The target was 5-formyltetrahydrofolate cyclo-ligase from Mesangiospermae.

Target sequence: MMNNTNQEQQQQNQLQDAHLEDDEIQRLVLEAPWFRSCQRLCAYISCSVLREVDTAKVLAESLANPAEDGNLQMRKKLYVPRVEDKNRNMRMLNISRLDDLIANSMDILEPAPVDGDGNEREDVMQANDPVDLFILPGLAFDRSGRRLGRGGGYYDNLLTNYKALAEARNWKQPLLVALSYSVQIVDEESISVTPSDVPVDALVSPSGVIPISSVALERMTV

Starting nanobody, numbered sequentially along the chain: EVQLVESGGGLVQPGGSLTLSCAASGSTSGIDVMAWYRQAPGKKRELVAGINILGLTSYMDSVKGRFTISRDNAKNSVYLQMNSLRAEDTAVYYCAAGTADGPGFFDYWGQGTLVTVSS

Structure prediction before any mutation:
Amino acid sequence: MMNNTNQEQQQQNQLQDAHLEDDEIQRLVLEAPWFRSCQRLCAYISCSVLREVDTAKVLAESLANPAEDGNLQMRKKLYVPRVEDKNRNMRMLNISRLDDLIANSMDILEPAPVDGDGNEREDVMQANDPVDLFILPGLAFDRSGRRLGRGGGYYDNLLTNYKALAEARNWKQPLLVALSYSVQIVDEESISVTPSDVPVDALVSPSGVIPISSVALERMTV
Amino acid sequence: EVQLVESGGGLVQPGGSLTLSCAASGSTSGIDVMAWYRQAPGKKRELVAGINILGLTSYMDSVKGRFTISRDNAKNSVYLQMNSLRAEDTAVYYCAAGTADGPGFFDYWGQGTLVTVSS
């Protein structure tokens, strides 16, 4: 007979470790200059069943009014995902309140396409100003910026399209930052590469911010 | 294409146990996450437990400590061990599978297996 007490203790330990890592990762993001100075960002809505790093505090801070100090910063614009179909079509839609999120038929939080006043939500692909930052999830990452997932997924498709938009508009490309638990950082031999993969610029783990790309090294060491 | 087949449902008394199984067949190499959903009559479908390809698990609050999700990589199978069953656990249980490269959209679903917890 298997020892059910060992399984229950292992399950409890996993839950406690995840909470500690969630808090530390979010603290690192919230304190980072590249987040604080960001005016427009895309961020995921964490789902616990997918074992994604929690973003609740990052989303809440992104929606908060700026501090009334000498900087006179404007409120950030936050875009969050809504899956449109099974064909890898996903939009990033502007929200102004966490209450804008509703659970879909899969019990996944997403914004409705129309707000409470009847206006269509701004799609990031239709915005007139560039995105500064994408906060990205993933199942596993390596130190070359690869993300584990089937090729041509929802984020790979979105990021490919956004990069093309930014290039066509002569906009600065966004910083692509993934949030990662310690166990999700794997050796480089472990992740296959496909032509449609879009690597990330940096990882944030409980041990710190890990810049990967030359853009990240330049923009994150201020 | 992926096909998911659940088994193991049945009638059980409160406090009893059941093990649900979900066998995946077909082109399974693109599956990053497997999950169990349940739907009771007149209620919305709810996400019960999930396991990703790294073996990390998660659970809804009401089943933590009672249910255990696990997988057997050799058999492409996922299991839900349900202990200390309660009347409110009565539902059709569905196996679901999908990719992690997206906001939790599940591409593949089984037909469901009925679990009835009744005195």
């Amino acid at each position: 007979m298997m020892n059910n007490t060992n399984q229950e203790q292992q399950q409890q330990n996993q839950l406690q470790d995840a909470h500690l890592e969630d808090d530390e990762i979010q603290r690192l993001v919230l304190e980072a200059p590249w987040f604080r100075s960001c005016q427009r960002l895309c961020a995921y809505i964490s789902c616990s069943v997918l074992r994604e790093v929690d973003t609740a505090k990052v989303l809440a801070e992104s929606l908060a009014n700026p501090a009334e100090d000498g900087n006179l910063q404007m409120r950030k614009k936050l875009y969050v995902p809504r899956v449109e179909d099974k064909n890898r079509n996903m939009r990033m839609l502007n929200i102004s309140r966490l209450d804008d999120l509703i659970a879909n038929s899969m019990d996944i939080l997403e914004p409705a396409p129309v707000d409470g006043d009847g206006n269509e939500r701004e799609d990031v692909m239709q915005a007139n100003d560039p995105v500064d930052l994408f906060i990205l999830p993933g199942l596993a990452f390596d130190r070359s910026g690869r993300r584990l997932g089937r090729g041509g997924g929802y984020y790979d498709n979105l990021l490919t399209n956004y990069k093309a938009l930014a290039e066509a508009r002569n906009w600065k490309q966004p910083l692509l930052v993934a949030l990662s638990y310690s166990v999700q950082i794997v050796d480089e031999e472990s992740i296959s590469v496909t032509p449609s993969d879009v690597p990330v610029d940096a990882l944030v783990s409980p041990s710190g911010v890990i810049p990967i790309s030359s853009v990240a090294l330049e923009r994150m060491t201020v | 294409e992926v096909q998911l087949v659940e088994s193991g449902g049945g009638l059980v008394q409160p406090g009893g146990s059941l093990t649900l199984s979900c066998a995946a067949s077909g082109s399974t190499s693109g599956i990053d996450v497997m999950a169990w959903y349940r739907q009771a009559p007149g209620k919305k479908r709810e996400l019960v437990a999930g396991i990703n390809i790294l073996g990390l698990t998660s659970y809804m609050d009401s089943v933590k400590g009672r249910f255990t999700i696990s997988r057997d990589n050799a058999k492409n199978s996922v299991y839900l061990q349900m202990n200390s069953l309660r009347a409110e656990d009565t539902a059709v249980y569905y196996c679901a599978a999908g990719t992690a490269d997206g906001p939790g959209f599940f591409d593949y679903w089984g037909q469901g297996t009925l679990v009835t917890v009744s005195s």

All structures and outcomes below were predicted by computation and, though plausible, have not been verified by measurement.

## T57A

When T57A was applied to the starting binder, predicted binding fell sharply. T57, in CDR2, had hydrogen-bonded to target Q14 and, through its backbone, to target R51. The mutant could not be placed reliably on the target and was dropped. Losing the hydroxyl may have mattered in this design, but without a dependable pose the cause stayed uncertain.

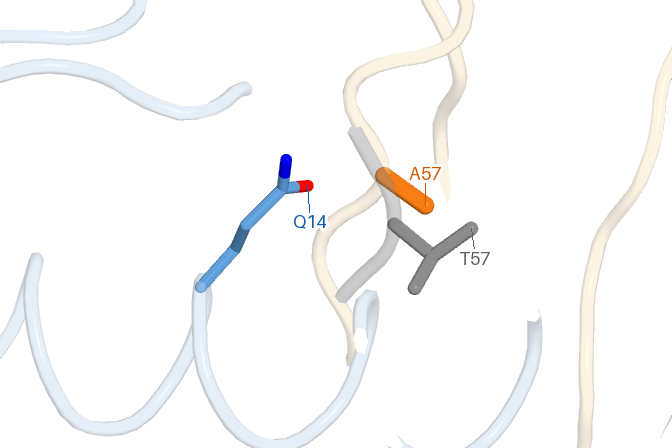
T57A beside target Q14, with the old side chain in gray, the new one in orange and the target in blue. Here and below, any dashes link polar atoms that lie close in one sampled model; only those that persist from model to model count as bonds in the text.

## L56W/G102M

With L56W/G102M, modelled binding deteriorated severely versus the current lead, still the starting design. L56 in CDR2 had rested against target R51, while G102 in CDR3 had only grazed target E52, Y154 and Y155. No convincing pose emerged. Both edits added bulk and either could have crowded the interface; neither was kept.

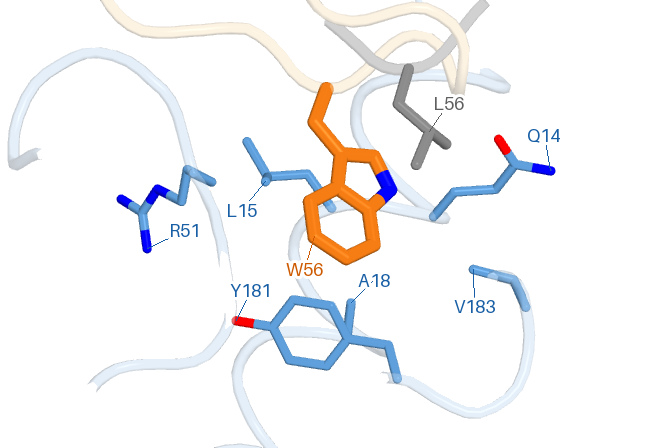
L56W among target Q14, L15, A18, R51, Y181 and V183.

## L56D

The predicted effect of L56D on binding was strongly negative. An aspartate might have been expected to pair with target R51, but the mutant had no trustworthy pose and was discarded. Leucine's nonpolar surface probably suited the arginine's long side chain better than a short, charged group did.

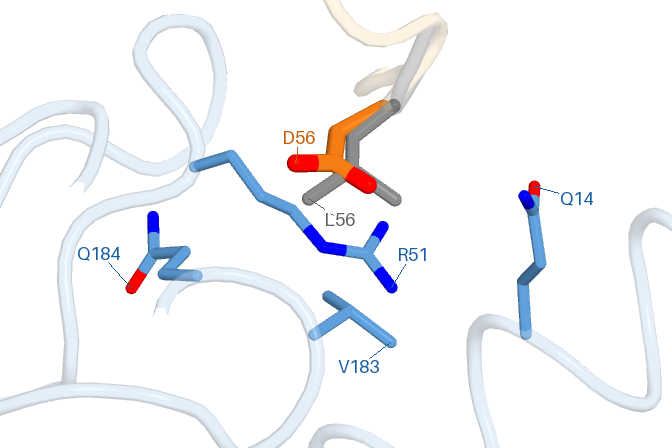
L56D laid onto the earlier design's pose, with target Q14, R51, V183 and Q184.

## T99Y

The binder carrying T99Y outperformed the current lead in predicted binding. This CDR3 position lay against target R150 before and after, but an aromatic ring plausibly gave the arginine a broader face to rest on. Nearby, binder D101 switched its salt bridge from target R147 to R150, lost a hydrogen bond to the target Y154 backbone and escaped the like charge of target D156. The mutant became the current lead.

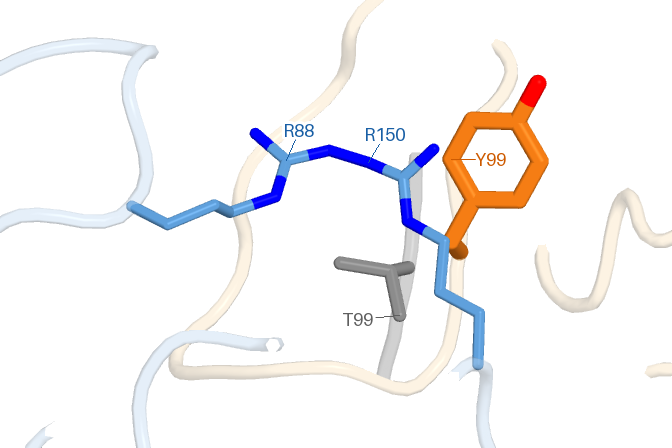
T99Y with target R88 and R150.

## T57A/F105V

When T57A/F105V was added to the current lead, predicted binding went up. Binder position 57 gave up its hydrogen bond to target Q14 and made a backbone hydrogen bond to target R51. In CDR3, F105 had touched target K86, M106 and Y154, whereas the smaller valine sat against V83 and Y154.

T57A alone had been very damaging in the starting design, so its effect seemed to depend on the accompanying Y99, V105 or both. F105V was not tested alone. Both edits were carried forward.

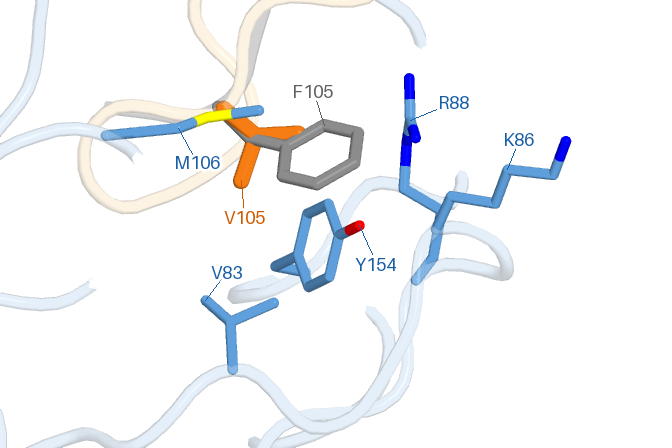
F105V with target V83, K86, R88, M106 and Y154.

## Y99T

With the reversion Y99T, computed binding deteriorated greatly versus the current lead. Tyrosine had packed against target R150, but threonine only brushed it and target R88. Binder D101 lost its salt bridges to those arginines, turning to target R147 and the Y155 backbone. This suggested that the ring both supplied packing and helped position CDR3. Y99 stayed.

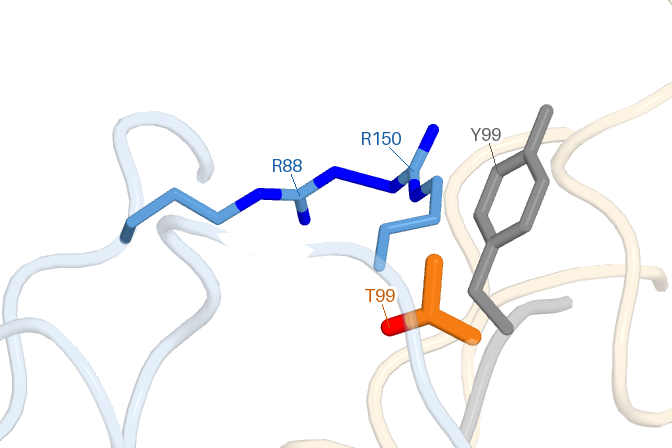
Y99T with target R88 and R150.

## D101Y

The effect of D101Y on predicted binding was strongly negative. In CDR3, D101 had formed salt bridges with target R88 and R150, contacted target G153 and shared a backbone-to-backbone hydrogen bond with target Y154. The mutant had no reliable pose, perhaps because a bulky neutral ring could not stand in for a compact acid. It was set aside.

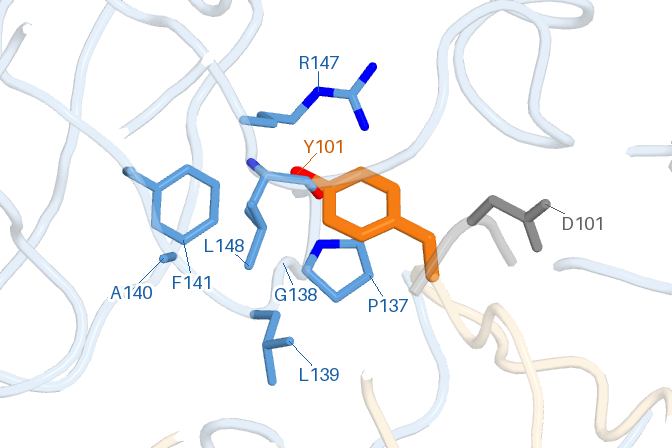
D101Y laid onto the earlier design's pose, with target P137 to F141, R147 and L148.

## A100L/V105L

The binder carrying A100L/V105L fell far short of the current lead in modelled binding. Both edits enlarged CDR3 side chains. L100 kept alanine's contact with target L139 and reached L148, while L105 stayed on target Y154 but exchanged V83 for K86 and M106. Elsewhere, binder L47, L54 and A57 lost their respective interactions with target D107, Q184 and R51. Extra bulk at either position may have disturbed the wider fit, and the pair was dropped.

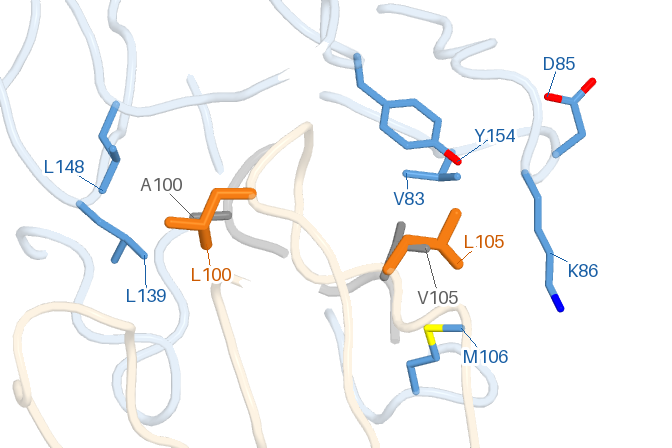
A100L and V105L with target V83, K86, M106, L139, L148 and Y154.

## D101W

When D101W was applied, predicted binding dropped steeply. The edit removed the charge that had paired with target R88 and R150, and no credible complex was obtained. As with tyrosine, a large aromatic group seemed a poor fit at this point in CDR3. D101 was retained.

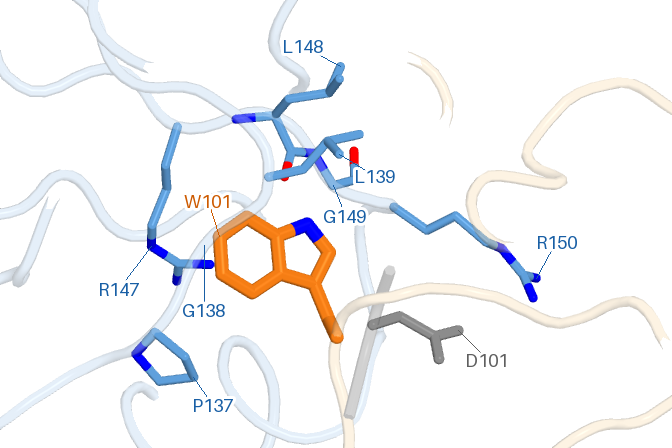
D101W with target P137 to L139 and R147 to R150.

## N52Y/S58Y

With N52Y/S58Y, both in CDR2, predicted binding deteriorated versus the current lead. Y52 kept asparagine's contact with target L139, adding target L15 and a hydrogen bond to the L50 backbone. S58 had touched target V49 and bonded to the S48 backbone; Y58 spread across target L15, V49, L50 and R51 and bonded to the V49 backbone.

However, the binder shifted, separating its framework residues Y37 and R45 from target M106 and S105. Those losses may have outweighed the local gains. Neither edit was kept.

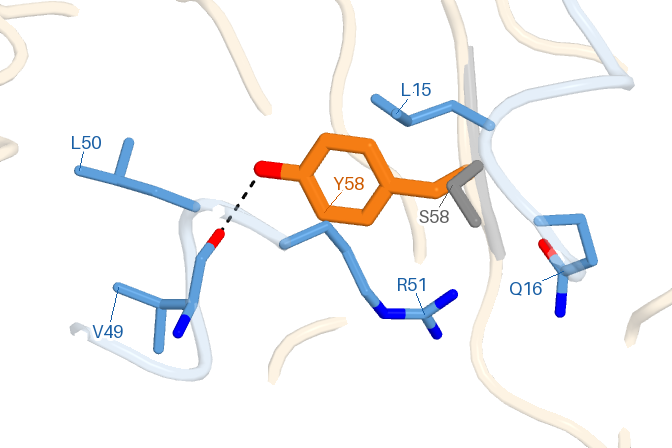
S58Y with the old binder laid onto the new pose, beside target L15, Q16, V49, L50 and R51.

## S58G

The computed effect of S58G on binding was positive. Glycine gave up serine's hydrogen bond to the target S48 backbone and only skimmed target S48, V49 and R51. Binder L56 gained contact with target Q184, while binder F106 lost target M106. The contacts did not clearly explain the gain, though removing the side chain may have let CDR2 settle more comfortably. This mutant became the current lead.

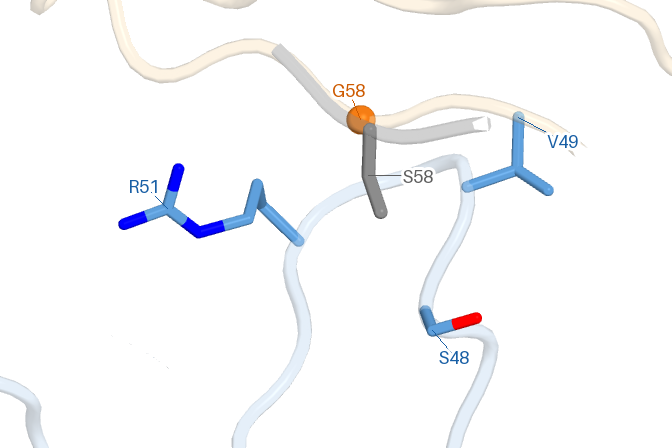
S58G with target S48, V49 and R51.

## D107E

The binder carrying D107E roughly matched the current lead in predicted binding. Its CDR3 aspartate had formed a salt bridge with target R88, and the longer glutamate also reached target R150. The cost of ordering a more flexible side chain may have offset that attraction. The edit was not adopted.

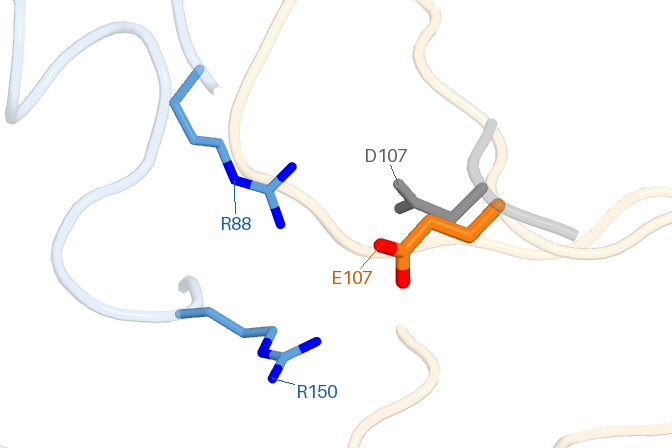
Binder edit D107E with target R88 and R150.

## G104I

When G104I was applied, modelled binding stayed about flat. G104 in CDR3 had made only glancing contact with target L50, M106 and I108. Isoleucine packed against target L50 and E52, binder P103 gained target Y154 and Y155, and binder F106 regained target M106. There appeared to be room for the side chain, but the contacts did not explain why it brought no benefit. Glycine stayed.

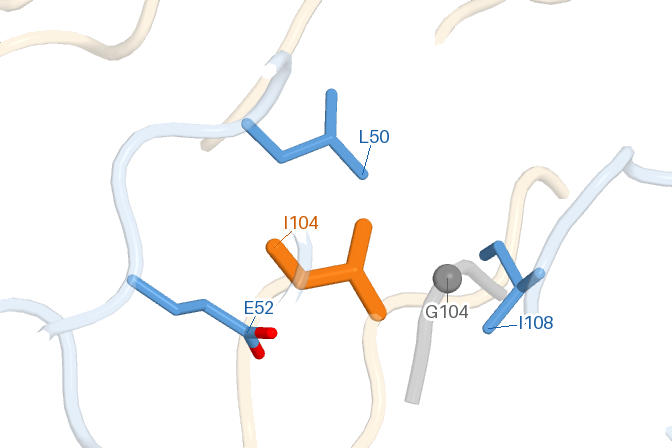
G104I with target L50, E52 and I108.

## L54V/D101I

With L54V/D101I, predicted binding weakened relative to the current lead. L54 in CDR2 had leaned on target Q184, which the shorter valine scarcely reached. Binder D101 had contacted target G153 and bonded backbone to backbone with Y154; isoleucine instead lay against target E52, P137, G138 and L139. Binder A100 also lost target L139. Either the shorter reach or the rearranged CDR3 contacts could have been responsible, and both edits were dropped.

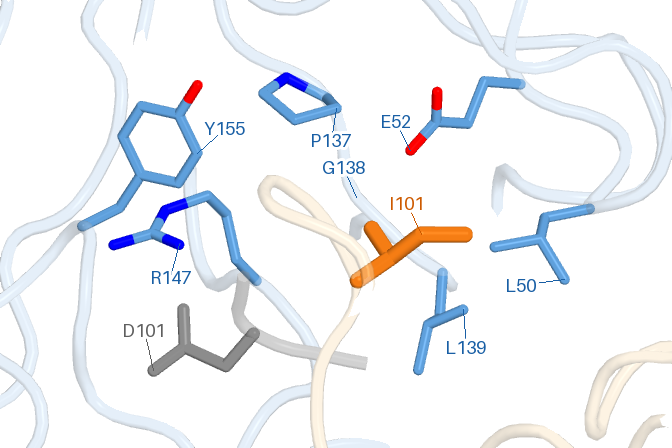
D101I with target L50, E52, P137 to L139, R147 and Y155.

## L54V/G58W

The predicted effect of L54V/G58W on binding was strongly negative. V54 again lost leucine's packing against target Q184. Where glycine had made little contact, W58 covered target L15, V49, L50 and R51 and bonded to the V49 backbone. The pose moved, taking binder Y37 off target M106 and binder D32 off target L139. The resemblance to N52Y/S58Y suggested that a large ring at position 58 displaced the binder, although neither mutant isolated that edit. The current lead was unchanged.

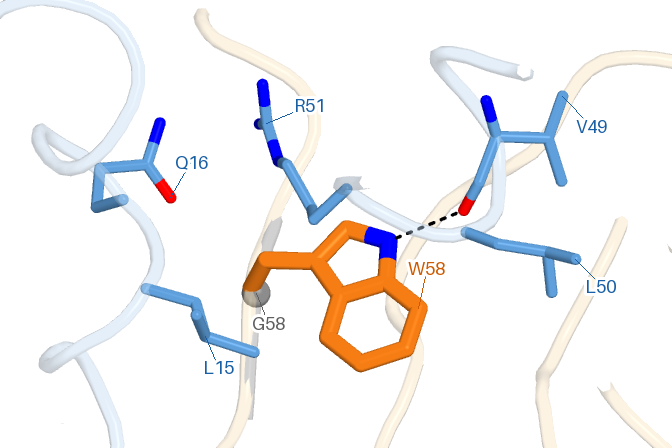
G58W with the old binder laid onto the new pose, beside target L15, Q16, V49, L50 and R51.

## Final design and target preferences

The best design overall carried T57A/S58G/T99Y/F105V. It was predicted to bind far better than the starting nanobody, with a confidently modelled interface.

Final sequence: EVQLVESGGGLVQPGGSLTLSCAASGSTSGIDVMAWYRQAPGKKRELVAGINILGLAGYMDSVKGRFTISRDNAKNSVYLQMNSLRAEDTAVYYCAAGYADGPGVFDYWGQGTLVTVSS

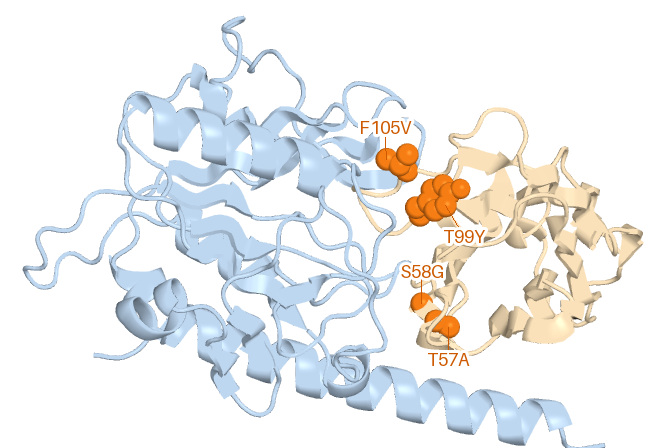
The whole final complex, with the target in pale blue, the binder in pale orange and the side chains that differ from the start as orange spheres.

In CDR3, the predictions favored an aromatic residue at binder position 99 against target R150, supported by both the edit and its reversal. They also favored aspartate at 101 beside target G153 and Y154, and compact nonpolar residues nearby: binder A100 on target L139, and binder V105 on target V83 and Y154. Either acid served at binder position 107, opposite target R88. Binder P103, never varied, rested on target P81, V83 and M90.

In CDR2, the favored design had leucine at 54 against target Q184, leucine at 56 against target R51, V183 and Q184, and glycine at 58. Binder position 57 held target R51 through its backbone and accepted alanine alongside Y99 and V105. The framework contributed too, with binder Y37, R45, L47 and W109 holding the target stretch from S105 to D107.

The predictions argued against large aromatics at binder position 101 and aspartate at 56. Less certainly, because the edits came in pairs, they disfavored shortening 54 or adding bulk at 52, 56, 58, 100, 102 or 105. Extra local contacts did not improve predicted binding when they came with a shifted pose and lost framework contacts.